The target is a bacterial N-(5'-phosphoribosyl)anthranilate isomerase, an enzyme of tryptophan biosynthesis. Its site combines a helical surface with neighboring strands and loops.

Target sequence: MAINVKICGITREEDARLAIDLGAWALGFICYAKSPRYVDAHRIRAIIDSLPRDNKARMVAVFVNADVQTILDVVAISGVDTIQLHGDETASICTELKNLSLWKAFRLYHEGQFKLTEPFTSHVEAFLYDAAVPGKYGGTGHLVDWDLLDKAPRSKPLLVTGGLNPENAVSAWQRFKPLALDLSSGVESSPGIKDADKLNRLFSALAKG

Starting binder, a 74-residue minibinder: RPLWELSLPEAEERRRQILMDVAKQLIRMKAAALAAIAAGEPLSPKVNPKITPEGHRESIRMYKRMLEELERQR

This is the structural model for those sequences.
């Protein structure tokens, strides 16, 4: 069975289709207006509707500090099946999103943050650990400190993100054995535009690993 | 059970039920916003204050149609 791969920051149908054809386990759509990878809910719907109906990939909307109504509107309009909370959200928002498939991301820089995962444990399906860059909410290309990640809680299935690319993905998988690897900028030619050669190299490398 | 552990038919049914619940919650939130606006009362912090009364009404109509369609897909 292939290693699970999430391709995040999808903005175009052709990039979504290529990722699905290569076997992506999940696609991510950035619903944060300050991101160069931002797509609105109607665009997400159009991309999802362009894909084979029998594809098994998870369709993930990524939010940063969004209000409940905004999140719910995007879910209803776009057809995503999973919500990734990637900002400074507290676990209290999860009670307003009950019955939804939720993932919580933490931008790690210090072991003191590990306790922040505890209130989310009963609310989410997975944790995602990302690199911390001041003033940024992902997509920076910076690699997570792997020594720090070795120590991070695994009370929920884990996705590893932050600075992954075709050259380091196998090493990340071998070291952490996560639920999935999550890549965005590491497989792009420019922000929001996936590079077909990089995607092919990524999936080829992971098929061998 | 997490969504990725479900069979395709199970996942489709769970997604249908989630969408129905989401649409119902949105209808309630938007109706409450309209009532608060009409009464001159403060809006909930969970509601985007920039949406006009007509915007809320249009959304309610859309989500009611969505509920009807999802019921037919059973």
């Amino acid at each position: 069975m292939a290693i699970n791969v999430k391709i995040c920051g999808i903005t175009r149908e052709e990039d979504a289709r290529l990722a699905i054809d290569l076997g992506a386990w999940a696609l991510g759509f950035i619903c944060y207006a300050k991101s160069p990878r931002y797509v609105d809910a109607h665009r997400i719907r159009a991309i999802i509707d362009s894909l084979p109906r029998d594809n098994k990939a998870r369709m993930v909307a990524v939010f940063v500090n969004a209000d409940v109504q905004t999140i719910l509107d995007v879910v209803a309009i776009s057809g995503v099946d999973t919500i990734q909370l990637h900002g400074d959200e507290t676990a209290s928002i999860c009670t307003e999103l009950k019955n939804l498939s939720l993932w919580k991301a933490f931008r790690l820089y210090h072991e003191g943050q590990f306790k922040l995962t505890e209130p989310f444990t009963s609310h989410v399906e997975a944790f995602l650990y990302d690199a911390a860059v001041p003033g940024k909410y992902g997509g920076t290309g910076h690699l997570v400190d792997w020594d720090l990640l070795d120590k991070a809680p695994r009370s929920k299935p884990l996705l590893v993100t932050g600075g992954l690319n075709p050259e380091n993905a196998v090493s990340a998988w071998q070291r952490f054995k996560p639920l999935a690897l999550d890549l965005s900028s590491g497989v792009e030619s420019s922000p929001g535009i996936k590079d077909a050669d990089k995607l092919n190299r990524l999936f080829s490398a992971l098929a061998k690993g | 059970r997490p969504l990725w552990e479900l069979s395709l038919p199970e996942a489709e049914e769970r997604r249908r039920q989630i969408l129905m619940d989401v649409a119902k919650q949105l209808i309630r939130m938007k109706a409450a916003a309209l009532a608060a606006i009409a009464a001159g009362e403060p809006l909930s912090p969970k509601v985007n204050p920039k949406i006009t009364p007509e915007g809320h009404r249009e959304s309610i109509r859309m989500y009611k149609r969505m509920l009807e369609e999802l019921e037919r897909q059973r």

All structures and outcomes here are computed, and real binding may differ. Each step edits the reference, the best design so far. Edited residues belong to the binder, and their contact partners to the target. Because edits come in groups, explanations are inferences.

Step 1 puts arginine in place of Glu12, lysine in place of Arg15 and methionine in place of Ile18, all in the first helix, and is computed to be favorable. Arg12 gains a hydrogen bond to the target's Arg53 backbone. Arg15 pairs with Asp81 but sits near the like-charged Arg58, whereas Lys15 bonds to the Gly79 backbone, perhaps easing repulsion. Met18 packs against Leu100, which isoleucine only grazes. This becomes the reference.

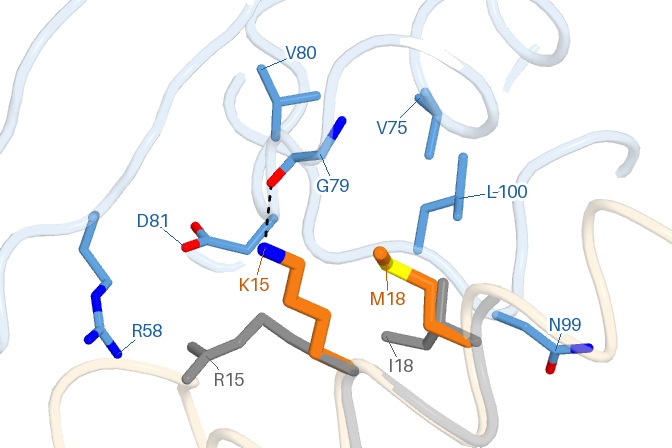
Lysine for Arg15 and methionine for Ile18 near the target's Arg58, Gly79, Asp81 and Leu100, with old side chains gray, new ones orange and target residues blue. Throughout, dashed lines are the polar contacts of just the one model drawn; the text follows the consensus of the predictions, so the two can differ.

Step 2, with tyrosine in place of Lys15, aspartate in place of Lys30, arginine in place of His56 and glutamine in place of Met66, ranks far worse. The model cannot place this variant reliably. Lys30 normally forms a salt bridge with the target's Asp73, so aspartate there would plausibly turn attraction into repulsion.

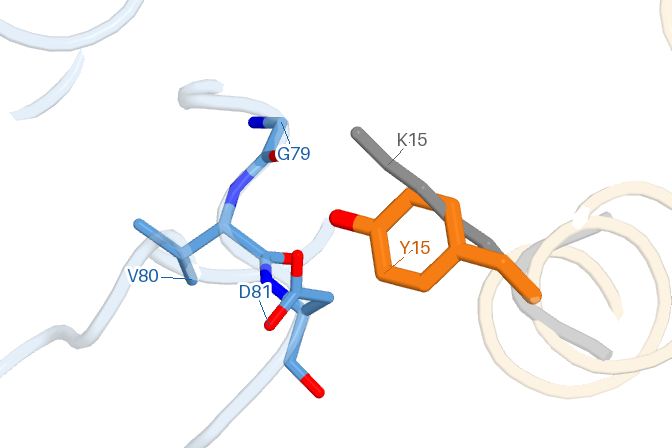
Tyrosine for Lys15, overlaid on the reference pose, near the target's Gly79, Val80 and Asp81.

In step 3, lysine in place of Arg14, methionine in place of Asn48 and tryptophan in place of Tyr63 are expected to hurt. Lys14 loses the salt bridge to the target's Glu125. In the second helix, Tyr63 hydrogen-bonds to Asp73 and rests on Ala76, while the bulkier tryptophan, lacking a hydroxyl, only brushes them. The binder's Lys30 also loses its salt bridge.

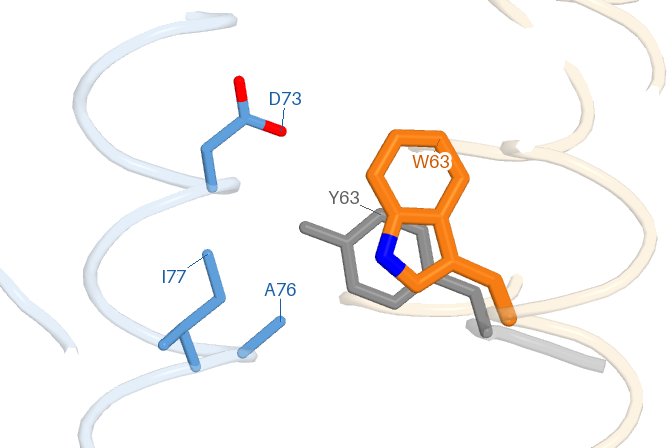
Tryptophan for Tyr63 near the target's Asp73, Ala76 and Ile77.

Step 4 brings glutamate in place of Pro2, glutamate in place of Arg14 and methionine in place of Leu19, and underperforms badly in silico. Pro2 and Arg14 both engage the target's Glu125, and neither glutamate keeps a steady contact, as like charges would suggest. The binder's Leu3 loses its backbone bond to Glu125, although Met19 extends its packing from Val75 to Ala76.

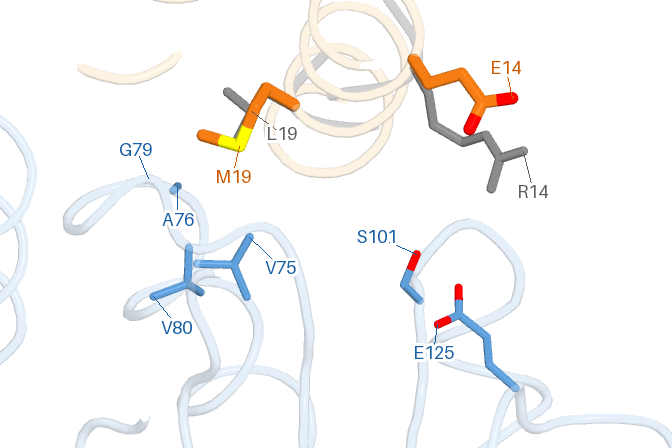
Methionine for Leu19 and glutamate for Arg14 near the target's Val75, Ala76 and Glu125.

Step 5 has serine in place of Leu8, asparagine in place of Gln25 and phenylalanine in place of Met62, and is computed to be strongly unfavorable. Gln25 lies against the target's Leu72 and bonds to the Glu96 backbone. Asparagine, one carbon shorter, seems unable to reach properly. Ser8 gives up packing on Asp54, and Phe62 keeps little of methionine's contact with Ile77.

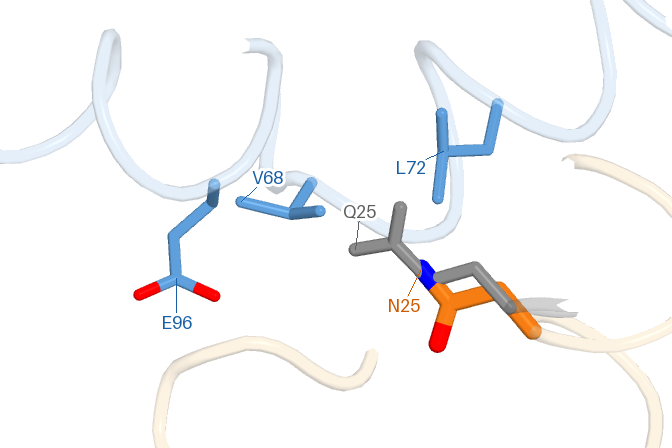
Asparagine for Gln25 near the target's Val68, Leu72 and Glu96.

With serine in place of Leu3, aspartate in place of Val22 and isoleucine in place of Met62, step 6 ranks far worse. No dependable pose emerges. In the reference, Leu3 packs against the target's Arg58 and Asp81, and Val22 against Leu72 and Ala76. Burying a charge on that nonpolar pair would probably be costly.

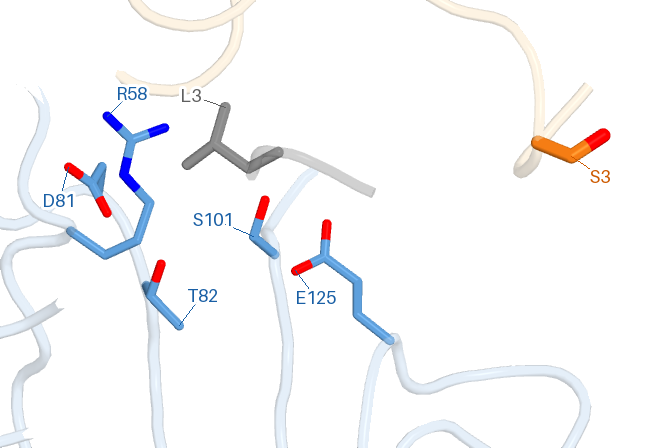
Serine for Leu3, overlaid on the reference pose, near the target's Arg58, Asp81 and Glu125.

Step 7 uses lysine in place of Arg12, alanine in place of Val22 and asparagine in place of Gln25, and is expected to hurt greatly. Lys12 preserves the bond to the target's Arg53 backbone. The other two side chains shrink and nearly lose Leu72, suggesting that this leucine needs to be well covered.

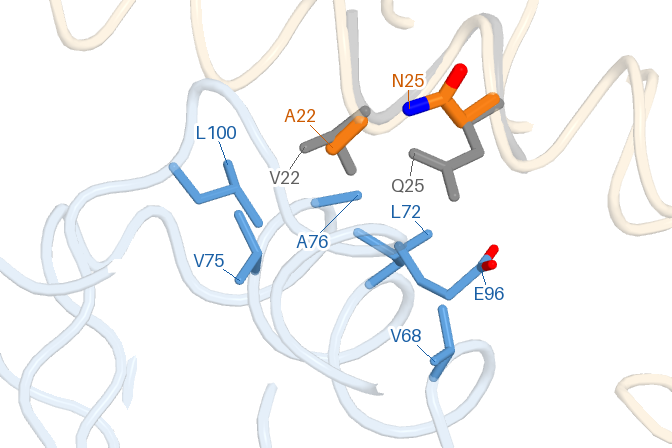
Alanine for Val22 and asparagine for Gln25 near the target's Leu72, Val75 and Glu96.

Step 8, with tyrosine in place of Leu8, methionine in place of Asn48 and histidine in place of Tyr63, underperforms in silico. Tyr8 trades packing on the target's Asp54 for a bond to the Arg53 backbone, but the binder's Arg12 loses its own bond there. His63 drops the hydrogen bond to Asp73, and Lys30 loses its salt bridge to the same residue.

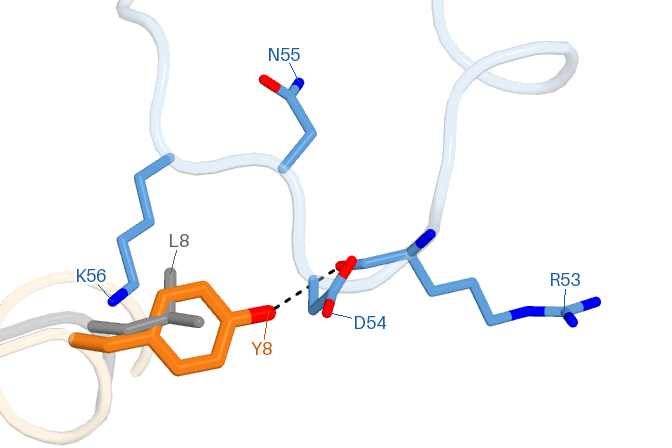
Tyrosine for Leu8 near the target's Arg53 and Asp54.

In step 9, asparagine in place of Lys15, threonine in place of Met18 and leucine in place of Lys46 rank far worse. The shorter side chains at 15 and 18 lose their hold on the target's Gly79 and Leu100. In the binder's connecting loop, Leu46 keeps the backbone bond to Gln69 and adds packing on Val68, but cannot form lysine's salt bridge with Glu96.

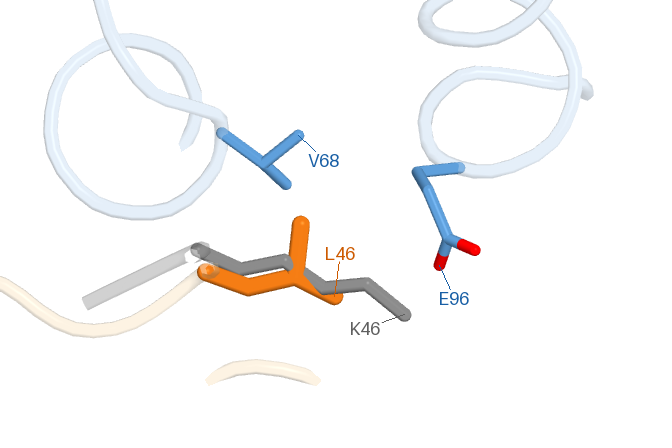
Leucine for Lys46 near the target's Val68 and Glu96.

Step 10 places glutamine in place of Ala11, phenylalanine in place of Leu26 and proline in place of Lys30, and is computed to be highly unfavorable. The docking is uncertain. Phenylalanine may crowd the spot where Leu26 meets the target's Leu72 and Asp73, while proline removes Asp73's charged partner and tends to break helices.

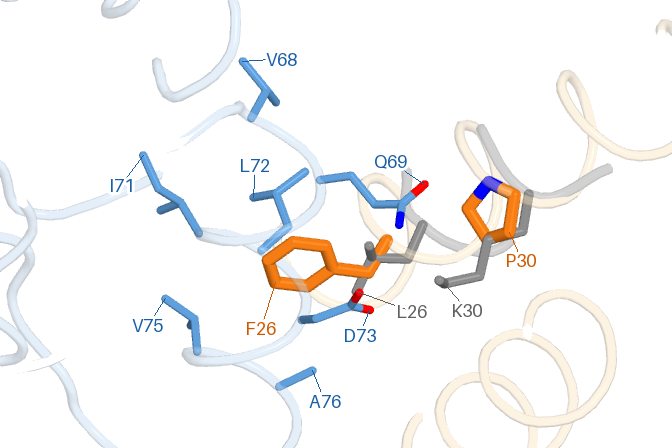
Phenylalanine for Leu26 and proline for Lys30, overlaid on the reference pose, near the target's Leu72 and Asp73.

Step 11, with asparagine in place of Val22, serine in place of Met29 and arginine in place of Lys30, is expected to hurt considerably. Arg30 retains the salt bridge to the target's Asp73. Asn22 still packs on Leu72 and bonds to its backbone, but leaves Ala76, and Ser29 gives up methionine's packing on Val68 and Gln69. A new hydrogen bond apparently cannot repay the lost nonpolar cover.

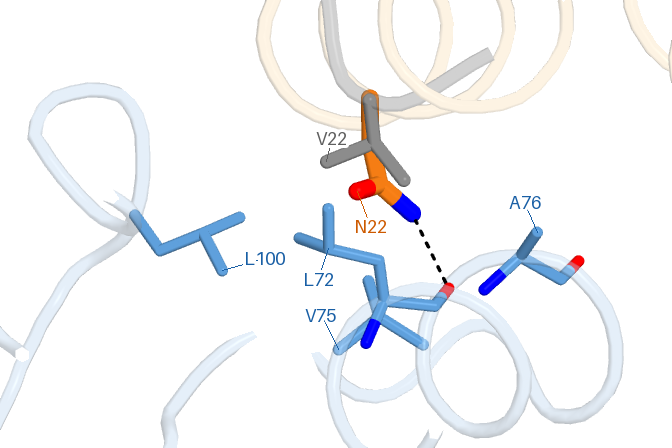
Asparagine for Val22 near the target's Leu72, Val75 and Ala76.

Step 12 introduces asparagine in place of Lys46, threonine in place of Ile51, methionine in place of Gly55 and arginine in place of Glu71, and outperforms the reference in silico. Asn46 gives up the salt bridge to the target's Glu96, packs on Val68 and keeps the backbone bond to Gln69, so that bridge appears dispensable. Thr51 adds a hydrogen bond to Gln69, which isoleucine's side chain cannot make. Met55 and Arg71 have no lasting target contact. All four edits enter the reference.

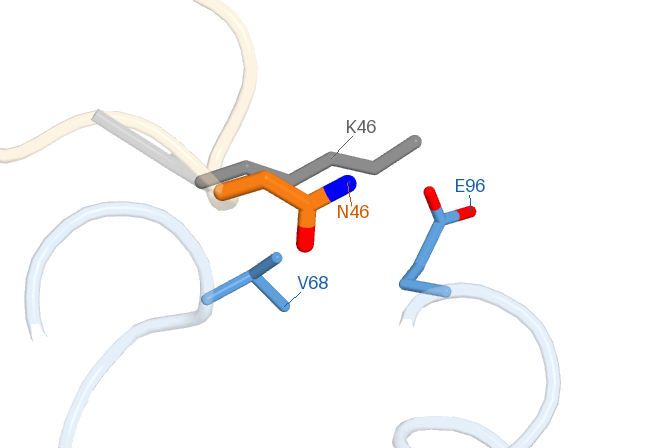
Asparagine for Lys46 near the target's Val68 and Glu96.

With histidine in place of Leu3, tryptophan in place of Gln25 and tryptophan in place of Met62, step 13 ranks far worse. His3 hydrogen-bonds to the target's Arg58 but loses Asp81 and the backbone bond to Glu125. Trp25 covers Val68 and Leu72 without glutamine's bond to Glu96, and Trp62 only skims Ile77. Larger rings do not seem to improve the fit.

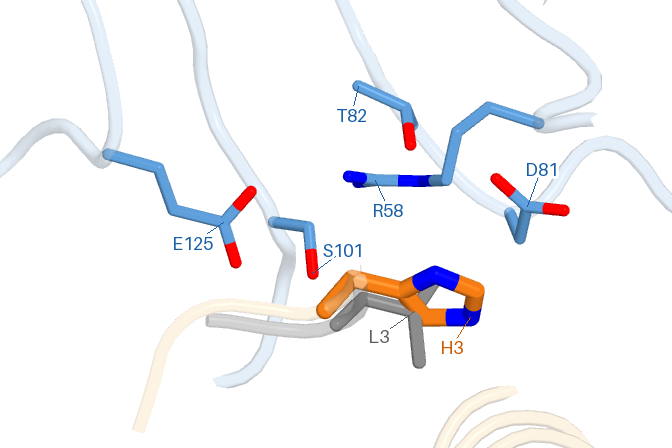
Histidine for Leu3 near the target's Arg58, Asp81 and Glu125.

Step 14 has isoleucine in place of Pro2, isoleucine in place of Met62 and arginine in place of Met66, and is computed to be unfavorable. Ile2 still rests on the target's Glu125, though Leu3 loses its backbone bond there. Ile62 leaves Ile77, and Arg66 exchanges packing on Ala76 for a probably repulsive approach to the target's Arg45.

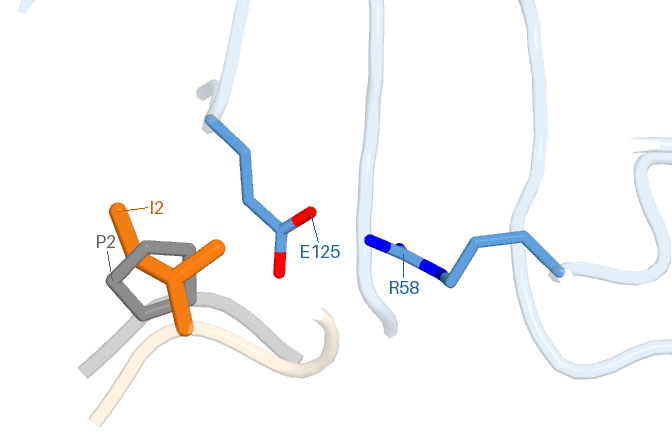
Isoleucine for Pro2 near the target's Arg58 and Glu125.

Step 15, with isoleucine in place of Leu3, isoleucine in place of Leu8, lysine in place of Arg14 and methionine in place of Leu26, underperforms in silico. Both isoleucines add contacts, and Lys14 pairs with the target's Glu125, which Arg14 only grazes in this reference. However, Met26 shifts from Asp73 to Gln69, and the binder loses Lys30's salt bridge, Asn46's backbone bond and Met62's packing. Gains at one end may unsettle the other.

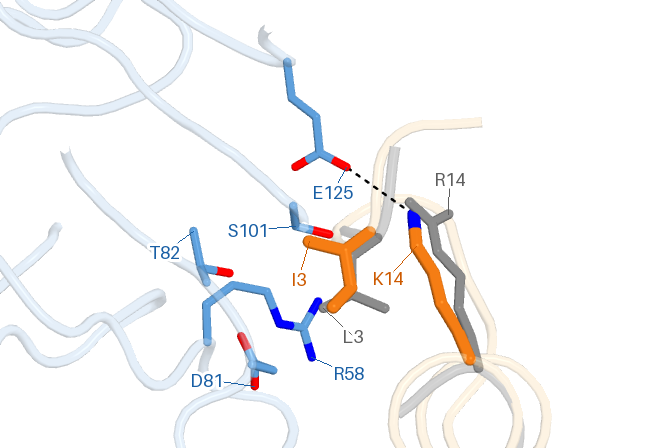
Isoleucine for Leu3 and lysine for Arg14 near the target's Arg58, Ser101 and Glu125.

In step 16, isoleucine in place of Leu3, glutamine in place of Met29 and histidine in place of Asn46 are expected to hurt severely. Ile3 keeps leucine's contacts and adds the target's Ser101. The likelier trouble lies elsewhere: polar Gln29 only brushes Val68 and Gln69, and His46 loses the backbone bond to Gln69.

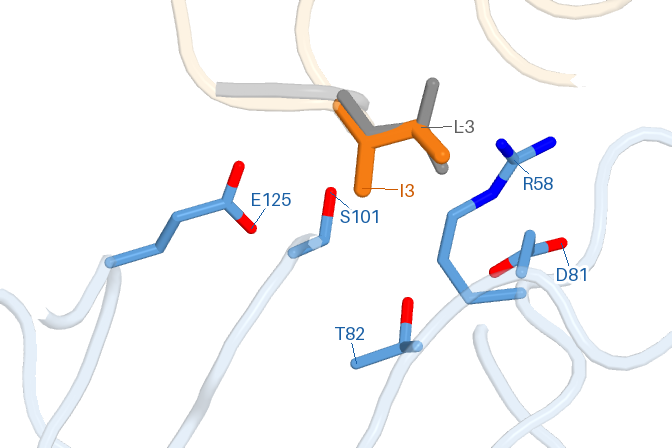
Isoleucine for Leu3 near the target's Arg58, Asp81, Ser101 and Glu125.

Step 17 puts leucine in place of Arg12, methionine in place of Leu19, lysine in place of Leu26 and tyrosine in place of Met66, and ranks far worse. Leu12 loses the bond to the target's Arg53, and Tyr66 hardly meets Ala76, though Met19 reaches it. Lys26 bonds to Gln69 and pairs with Asp73, but Lys30 loses that partner, so the salt bridge merely moves. The binder's Met29 and Asn46 also leave Val68.

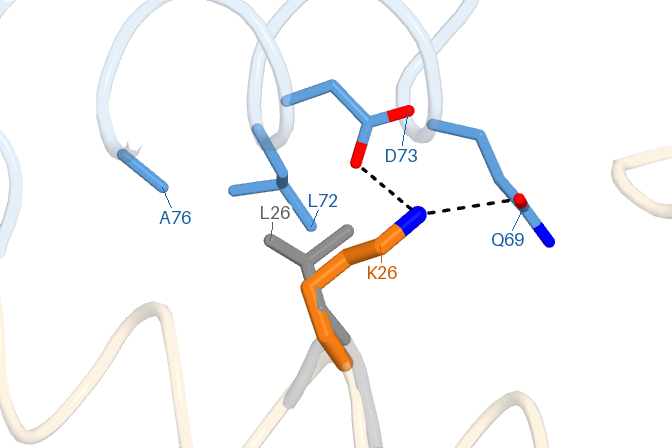
Lysine for Leu26 near the target's Gln69, Leu72 and Asp73.

Step 18, with isoleucine in place of Met20, alanine in place of Asp21 and leucine in place of Met29, is expected to help. Ala21 packs against the target's Asn99, which aspartate only grazes in this reference, and Arg14 regains a hydrogen bond to Ser101. Position 20 stays off the interface, and Leu29 touches the target less than methionine does, so contacts explain the result only partly. Alanine's preference for helices may contribute. These edits are kept.

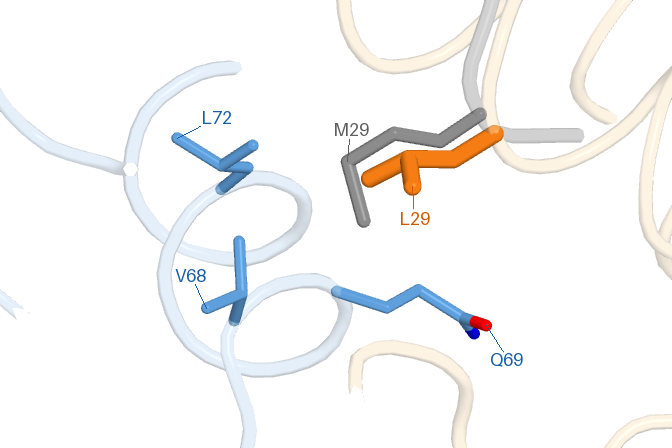
Leucine for Met29 near the target's Val68, Gln69 and Leu72.

The best design combines steps 1, 12 and 18. It ranks far better than the start and has a confidently predicted interface.

Final sequence: RPLWELSLPEARERKRQMLIAVAKQLIRLKAAALAAIAAGEPLSPNVNPKTTPEMHRESIRMYKRMLEELRRQR

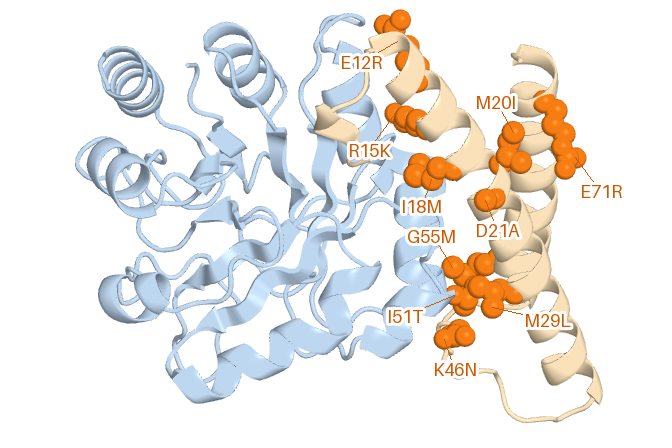
The final complex, with the target pale blue, the binder pale orange and side chains that differ from the start as orange spheres.

For this target, the predictions favor moderately sized nonpolar side chains over Leu72, Val75, Ala76, Ile77 and Leu100, supplied by the binder's Met18, Leu19, Val22, Leu26, Met62 and Met66. Polar partners surround that patch: Lys30 and Tyr63 for the target's Asp73, Gln25 for the Glu96 backbone, Arg12 and Lys15 for the Arg53 and Gly79 backbones, and Thr51 and the Asn46 backbone for Gln69.

At the binder's N-terminus, Pro2, Leu3 and Arg14 engage the target's Glu125. Trp4, never edited, packs among Trp25, Trp103, Pro157 and Leu179.

The predictions disfavor acidic groups facing the target's Asp73 or Glu125, small or polar residues at binder position 22, shorter side chains at 15, 18 and 25, and bulky rings at 26 and 62. They also disfavor new contacts that displace existing ones. Each preference rests on grouped edits, so none is established for a single position alone.